# A helical minibinder against a MoaB/Mog domain-containing protein

The target is a MoaB/Mog domain-containing protein.

Target sequence: MNTAHVVTVSDGVFHGKREDKSGAALVDVLSRGGFEVGAPEVVPDEAGRISEAVLTAVARGVDLVVTTGGTGLGPRDVTPQTLSALFAYEVPGFGEAMRRAGVAGTPMAALSRSIAGVRDRTLIISVPGSMSGATESLKAVMPVVGHAIQLLHGDTSHS

Starting binder: NKIRERIIEKLRPIKRKVSEAIVKVEFELKKNPGDGEKREKLKEIAEKLDKMRKKLDRMIQILEQ

Computed backbone of the complex, before any changes:
């Protein structure tokens, strides 16, 4: 069974101004998708806090990290560039698929800087902060995440 | 219990600073592709920082038990 860790990147949730609806929804999507996943970890929109959470999960051998939030164009939207520095390599097709799914519902999805990449043995996916954007994005790539993890771990079976 | 909490409070900021340093070093590695002496030293620094972060994480995990 693959393991997952959800990181909610949100100043508002971190400071108690909002509920973490997006993080909770992502946990539900992952659990229904067969992942072992706990409660989301909430961090503010700060590169140090994002990197600490992601690197800790990677070091603990988590198969999949999903971050939600910080993917827009605002001055505190630092998730993509923070994660990009940590990737050994990016998997650009994930971002393409997530944006394609989002644009089908709204042209504003084109503004998302969602990305995915690999560090060590962990696949890391960044999705938007809104509940609908986050779940739509993750669902768009869920059909291939399990196989991506198998390939990452050296399992190249063709089934 | 109060002693453990105080130690954790001191360790978490150090772990965050180490994580920030890792991001900076990884960024410098991406700017300097190739196999020069500078790149090899940056790799060594990145490895040492990652080991330090893992040790800090393990210490925090033990104290939280």
């Amino acid at each position: 069974m693959n393991t997952a860790h959800v990181v909610t990147v949100s100043d508002g949730v971190f400071h108690g101004k909002r509920e973490d609806k997006s993080g909770a929804a992502l946990v539900d999507v992952l659990s229904r998708g067969g992942f072992e996943v706990g409660a989301p970890e909430v961090v503010p929109d700060e590169a140090g806090r994002i990197s600490e959470a992601v690197l800790t999960a990677v070091a603990r051998g988590v198969d999949l990290v999903v971050t939600t939030g910080g993917t827009g164009l605002g001055p505190r939207d630092v998730t993509p560039q923070t994660l990009s520095a940590l990737f050994a390599y990016e998997v650009p097709g994930f971002g393409e698929a997530m944006r394609r799914a989002g644009v089908a519902g709204t042209p504003m999805a084109a503004l998302s800087r969602s990305i995915a990449g690999v560090r060590d043995r962990t696949l890391i996916i960044s999705v938007p902060g809104s509940m609908s954007g986050a779940t739509e994005s993750l669902k768009a790539v869920m059909p291939v995440v399990g196989h991506a993890i198998q390939l990452l771990h050296g399992d190249t079976s063709h089934s | 219990n109060k002693i453990r909490e105080r130690i954790i409070e001191k360790l978490r900021p150090i772990k965050r600073k180490v994580s920030e340093a890792i991001v900076k070093v990884e960024f410098e590695l991406k700017k300097n592709p190739g196999d020069g002496e500078k790149r090899e030293k940056l790799k060594e620094i990145a490895e040492k920082l990652d080991k330090m972060r893992k040790k800090l994480d393990r210490m925090i995990q033990i104290l939280e038990q």

Every structure and binding outcome here is a computational prediction, not a measurement.

## The binder's two helices

The first variant makes D57P in helix 2. The starting design, our first incumbent, cannot be placed reliably on the target, so its Asp57 has no assignable partners. Predicted affinity falls. Placement stays uncertain, and proline probably disturbs the helix.

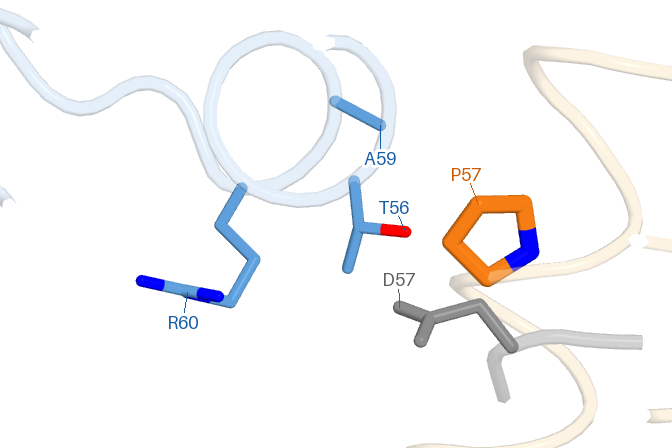
D57P near target Thr56, Ala59 and Arg60, with the old side chain gray, the new one orange and target residues blue. Each close-up shows one of several predicted models, with close polar atoms joined by dashes; only those that persist from model to model count as bonds in the text.

Next, E26D shortens an acid in helix 1 while Q61F adds a ring to helix 2, both at sites without defined contacts. The pair scores below the incumbent. With docking still unresolved, neither substitution can be singled out.

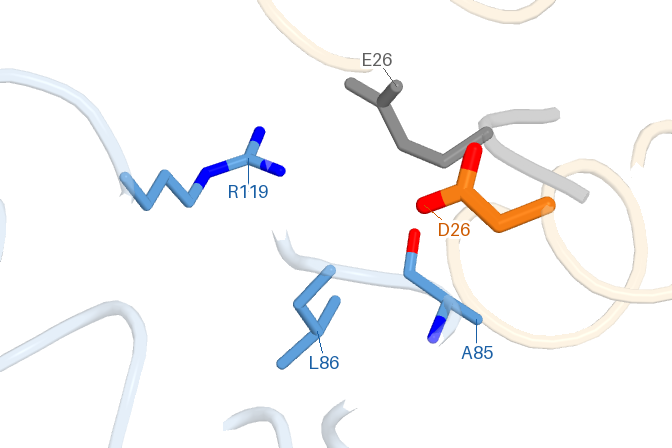
E26D with target Ala85, Leu86 and Arg119.

D57G removes the side chain of the binder's unplaced Asp57. This is predicted to weaken binding. No dependable interface appears, and glycine's flexibility may cost helical stability.

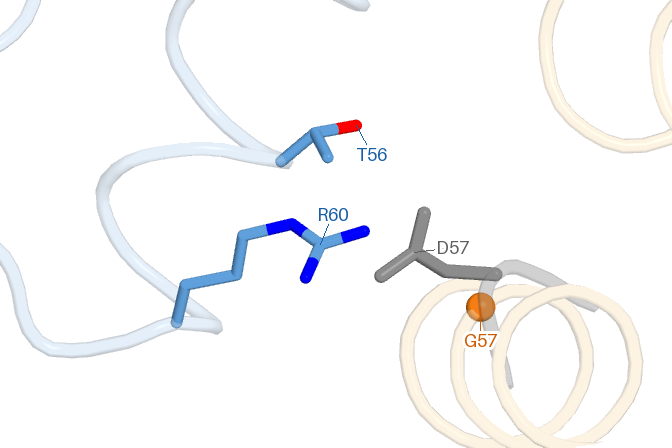
D57G beside target Thr56 and Arg60.

K30R keeps a positive charge in helix 1, and D57Y makes the helix 2 acid aromatic; neither original residue has known partners. The variant comes out behind in the prediction, its position too uncertain to say why.

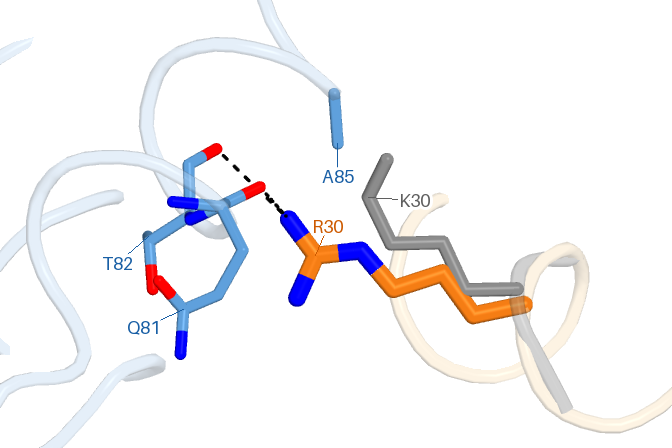
K30R near target Gln81, Thr82 and Ala85, with the old binder superimposed on the new pose.

E26D returns with K54M, which removes a charge from helix 2, again without established contacts to lose. Predicted affinity is lower. The binder remains unsettled, and the two effects cannot be separated.

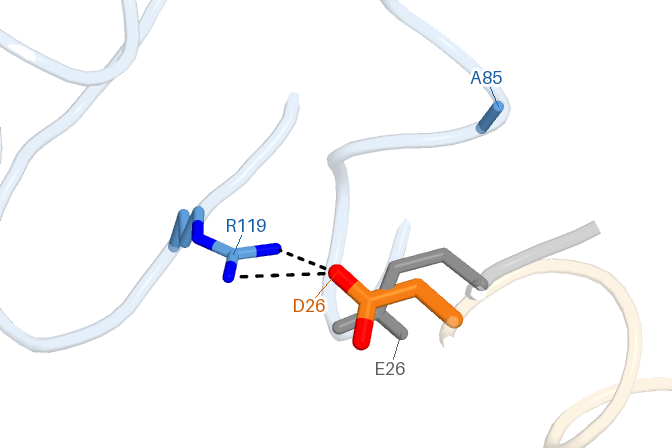
E26D alongside target Ala85 and Arg119.

E26W alone replaces the binder's Glu26, whose partners are undefined, with a bulky indole. It scores below the starting design and yields no trustworthy contacts to explain the drop.

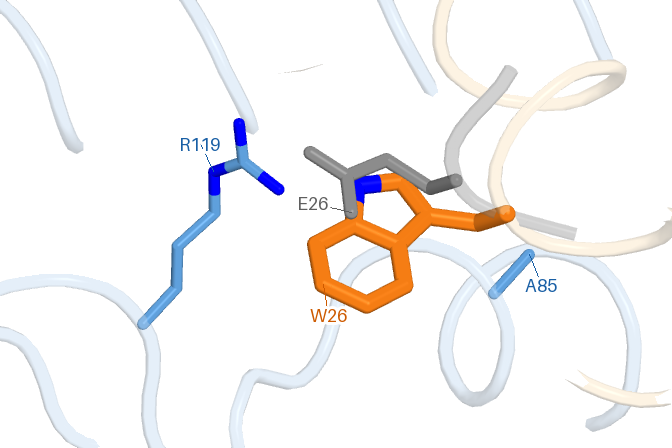
E26W with target Ala85 and Arg119.

## Around target Glu52 and Leu55

R16A trims a long, charged helix 1 side chain, also without assignable partners, to a methyl group. Predicted affinity rises, and this becomes the incumbent. The binder now has a defined placement, although its Ala16 only grazes target Gly48, Arg49 and Glu52. The benefit probably comes from removing arginine, whose bulk or charge may be unwelcome near target Arg49.

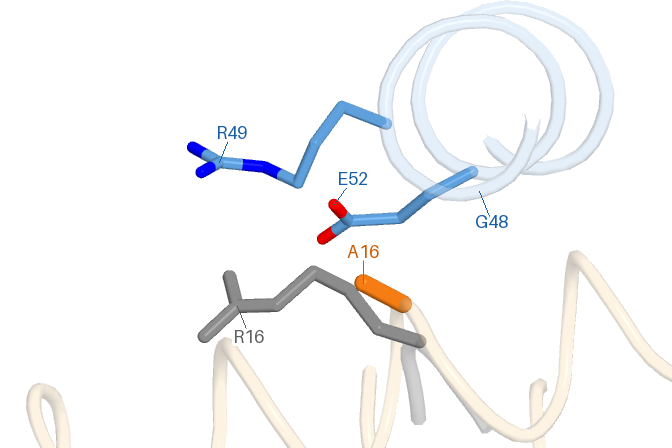
R16A facing target Gly48, Arg49 and Glu52.

K15T alters the neighbouring binder lysine, which lies against target Glu52, forms a salt bridge with it and hydrogen-bonds to target Thr56. The substitution is predicted to weaken binding. Placement becomes uncertain again, plausibly because threonine lacks lysine's reach and charge and suits a helix less well.

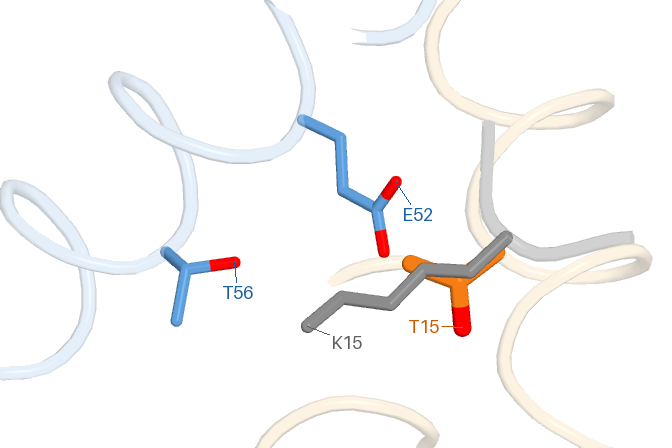
K15T beside target Glu52 and Thr56.

In helix 2, R53F replaces an arginine resting against target Leu55. Predicted affinity rises sharply, and the substitution is kept. The binder's Phe53 covers target Glu52, Leu55, Thr56 and Ala59, a helical patch whose nonpolar atoms likely suit a ring better than a charged group. Elsewhere, binder Asp50 gains a salt bridge to target Arg119 while approaching the like-charged Asp120, and binder Lys54 meets target Ala59. The gain comes despite binder Lys15 losing target Glu52 and binder Ser19 losing a backbone hydrogen bond to target Ser51.

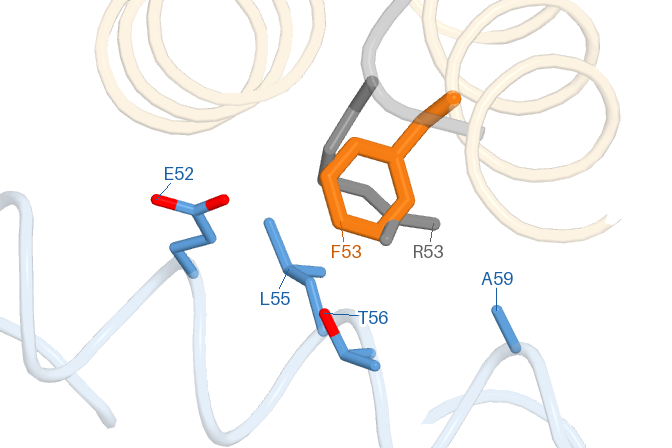
R53F against target Glu52, Leu55, Thr56 and Ala59.

S19N and F53N together replace that ring and the binder serine touching target Glu52. The variant scores far below the incumbent and no longer docks convincingly. Losing the hydrophobic ring is the likelier cause, though S19N is never tested alone.

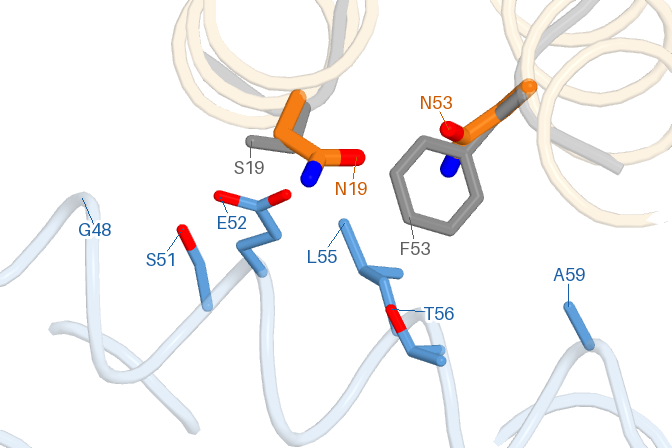
F53N and S19N overlaid on the earlier design's pose, with target Gly48, Ser51, Glu52, Leu55, Thr56 and Ala59.

## Toward target Arg60, Ala85 and Arg119

K30Q and K54W change two binder lysines. The first contacts target Ala85 and hydrogen-bonds to the backbone of target Phe87; the second touches target Ala59 and pairs with target Asp120. Predicted affinity falls steeply. The glutamine merely brushes target Ser84 and Ala85, while the tryptophan retains target Ala59 without the salt bridge. Either lost polar interaction could contribute.

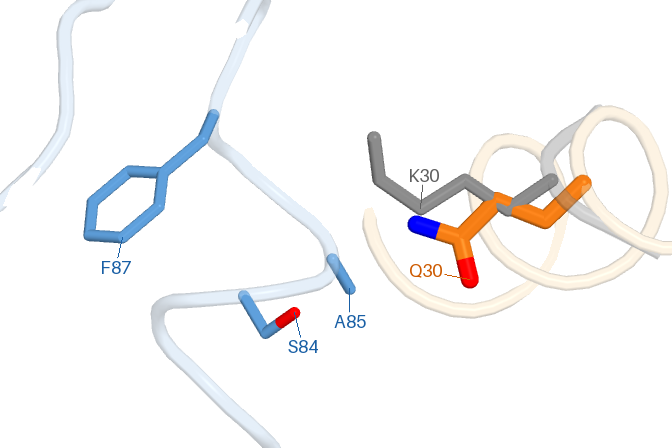
K30Q near target Ser84, Ala85 and Phe87.

I22F enlarges a binder residue touching target Leu55, and Q61G removes a side chain leaning on target Arg60. This pair comes out far behind in the prediction, with no reliable placement. Crowding by the ring and loosening of helix 2 by glycine are both plausible.

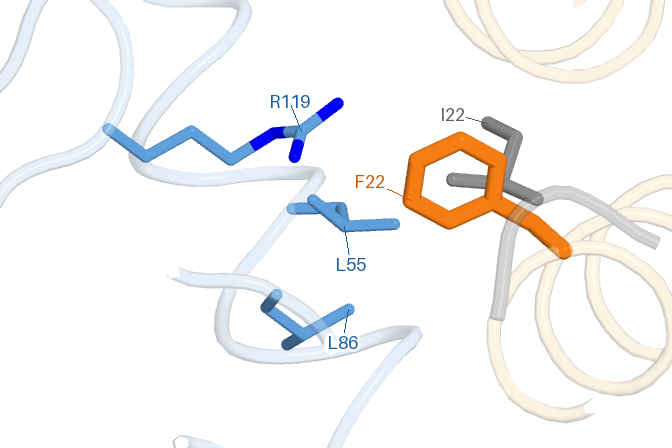
I22F with target Leu55, Leu86 and Arg119.

E26L and D57V exchange two binder acids, salt-bridged to target Arg119 and Arg60 respectively, for aliphatic residues. Predicted affinity is higher, and both are carried forward. Binder Leu26 now meets target Leu86, and binder Val57 sits against target Thr56 and Ala59. Binder Lys15 regains its bridge to target Glu52, contacts Thr56 and leaves the vicinity of Arg60, although binder Lys30 loses its hydrogen bond to target Phe87. Added nonpolar contact may outweigh the lost bridges, but the credit belongs to the pair.

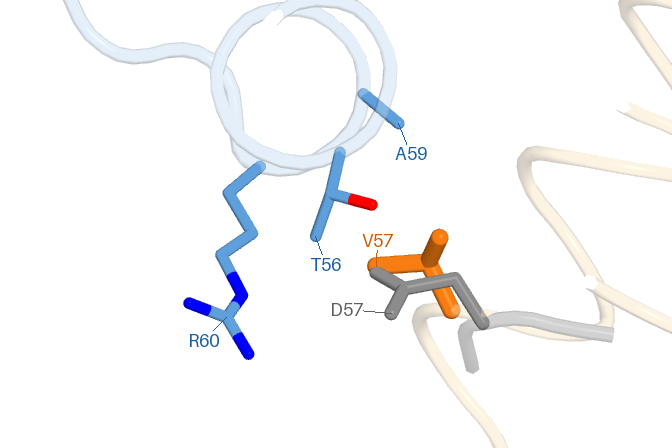
D57V beside target Thr56, Ala59 and Arg60.

L26D puts an acid in place of the leucine touching target Leu86. Predicted affinity is essentially unchanged, so the incumbent keeps leucine. The aspartate bridges to target Arg119, and binder Lys30 hydrogen-bonds to the target backbone at Ala85 and Phe87, while binder Lys54 loses its bridge to target Asp120. These exchanges appear to balance.

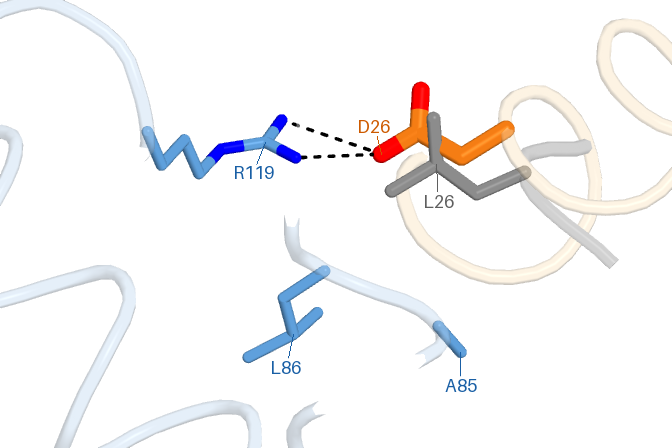
L26D among target Ala85, Leu86 and Arg119.

## Along the target helix from Ser51 to Arg60

S19R lengthens the small binder residue lying against target Glu52. It scores below the incumbent. The arginine touches target Gly48, Ser51, Glu52 and Leu55 and forms a salt bridge with Glu52, but binder Ile22 and Gln61 lose target Leu55 and Arg60. Accommodating its bulk probably shifts the binder enough to outweigh the local gains.

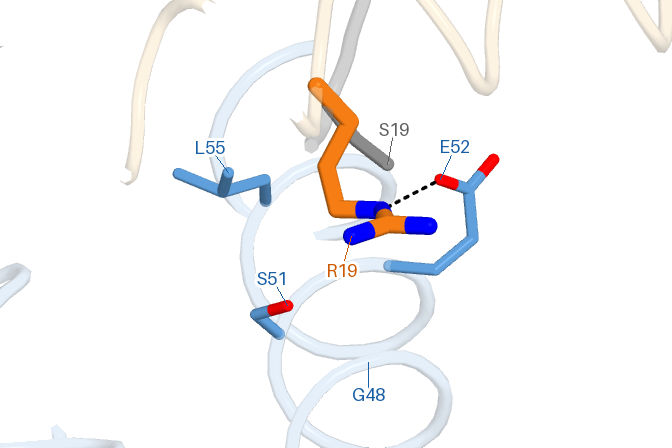
S19R facing target Gly48, Ser51, Glu52 and Leu55.

V23N makes a polar residue of a binder valine in glancing contact with target Ser51 and Leu86. Predicted affinity is much lower, despite a new hydrogen bond to target Ser51. The contacts do not explain this; asparagine may be costly to desolvate here, or may destabilize helix 1.

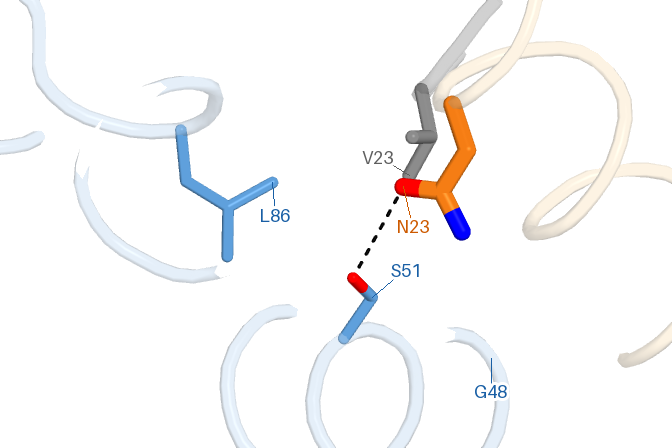
V23N near target Gly48, Ser51 and Leu86.

I22S shrinks the binder isoleucine resting on target Leu55. The prediction is about level, and the incumbent stays. Serine makes no persistent target contact, suggesting that the isoleucine's packing contributes little.

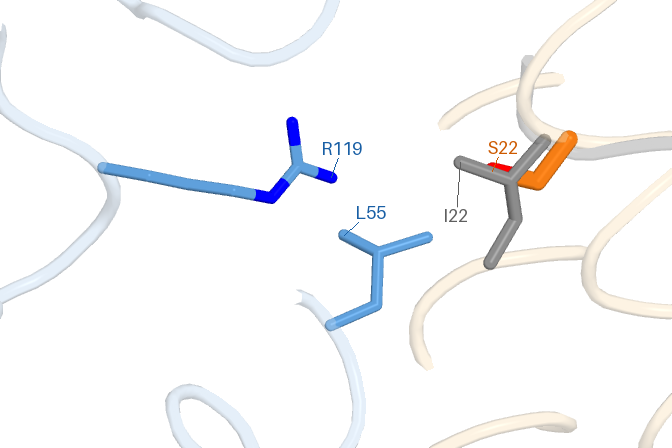
I22S with target Leu55 and Arg119.

V57F enlarges the binder valine seated against target Thr56 and Ala59. Predicted affinity falls. The ring keeps both partners and adds target Arg60, which binder Gln61 loses. The site may prefer a compact side chain, consistent with the earlier tyrosine-containing variant, provided it avoids the backbone penalties of glycine and proline.

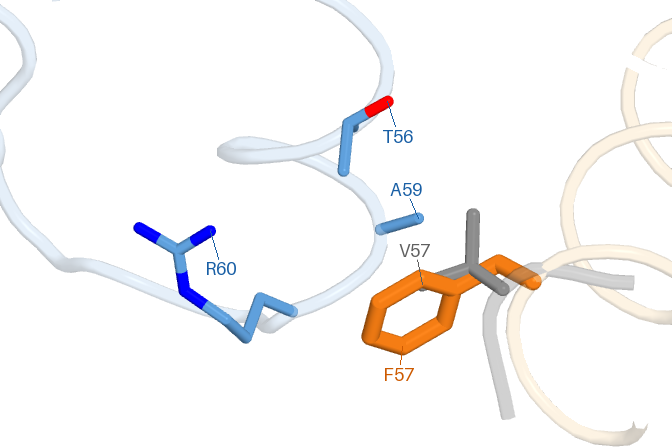
V57F against target Thr56, Ala59 and Arg60.

## The interface as a whole

The best design carries R16A, E26L, R53F and D57V. It scores far above the start and has a confidently predicted interface.

Final binder: NKIRERIIEKLRPIKAKVSEAIVKVLFELKKNPGDGEKREKLKEIAEKLDKMFKKLVRMIQILEQ

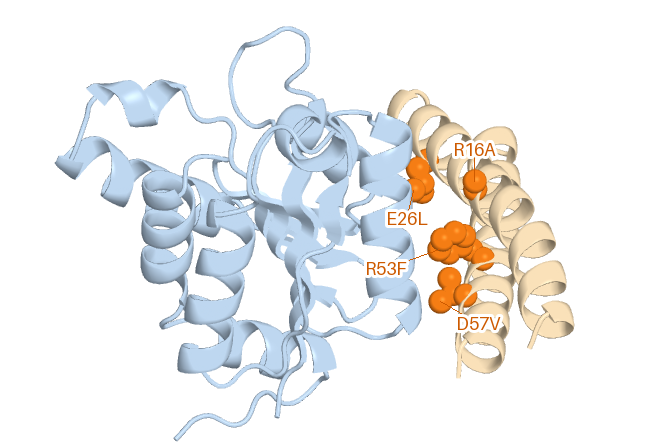
The final complex, with the target pale blue, the binder pale orange and side chains that differ from the start as orange spheres.

The predictions favor a nonpolar centre on the target helix bearing Leu55, Thr56 and Ala59. An aromatic ring at binder position 53 gives the clearest single gain, and compact valine beside it at 57 fares better than phenylalanine. On helix 1, they favor small residues over arginine at 16 and 19, and valine over asparagine at 23.

Around that centre, the favored design keeps its polar links: binder Lys15 to target Glu52 and Thr56, binder Lys30 to the target backbone at Ser84, and binder Asp50 and Lys54 to target Arg119 and Asp120. Of these binder residues, only Lys15 is tested alone. Binder position 26 accepts leucine or aspartate, and 22 tolerates serine. The predictions argue against proline or glycine at 57, and against bulky side chains at 19 or 57 that gain contacts while other binder residues lose theirs.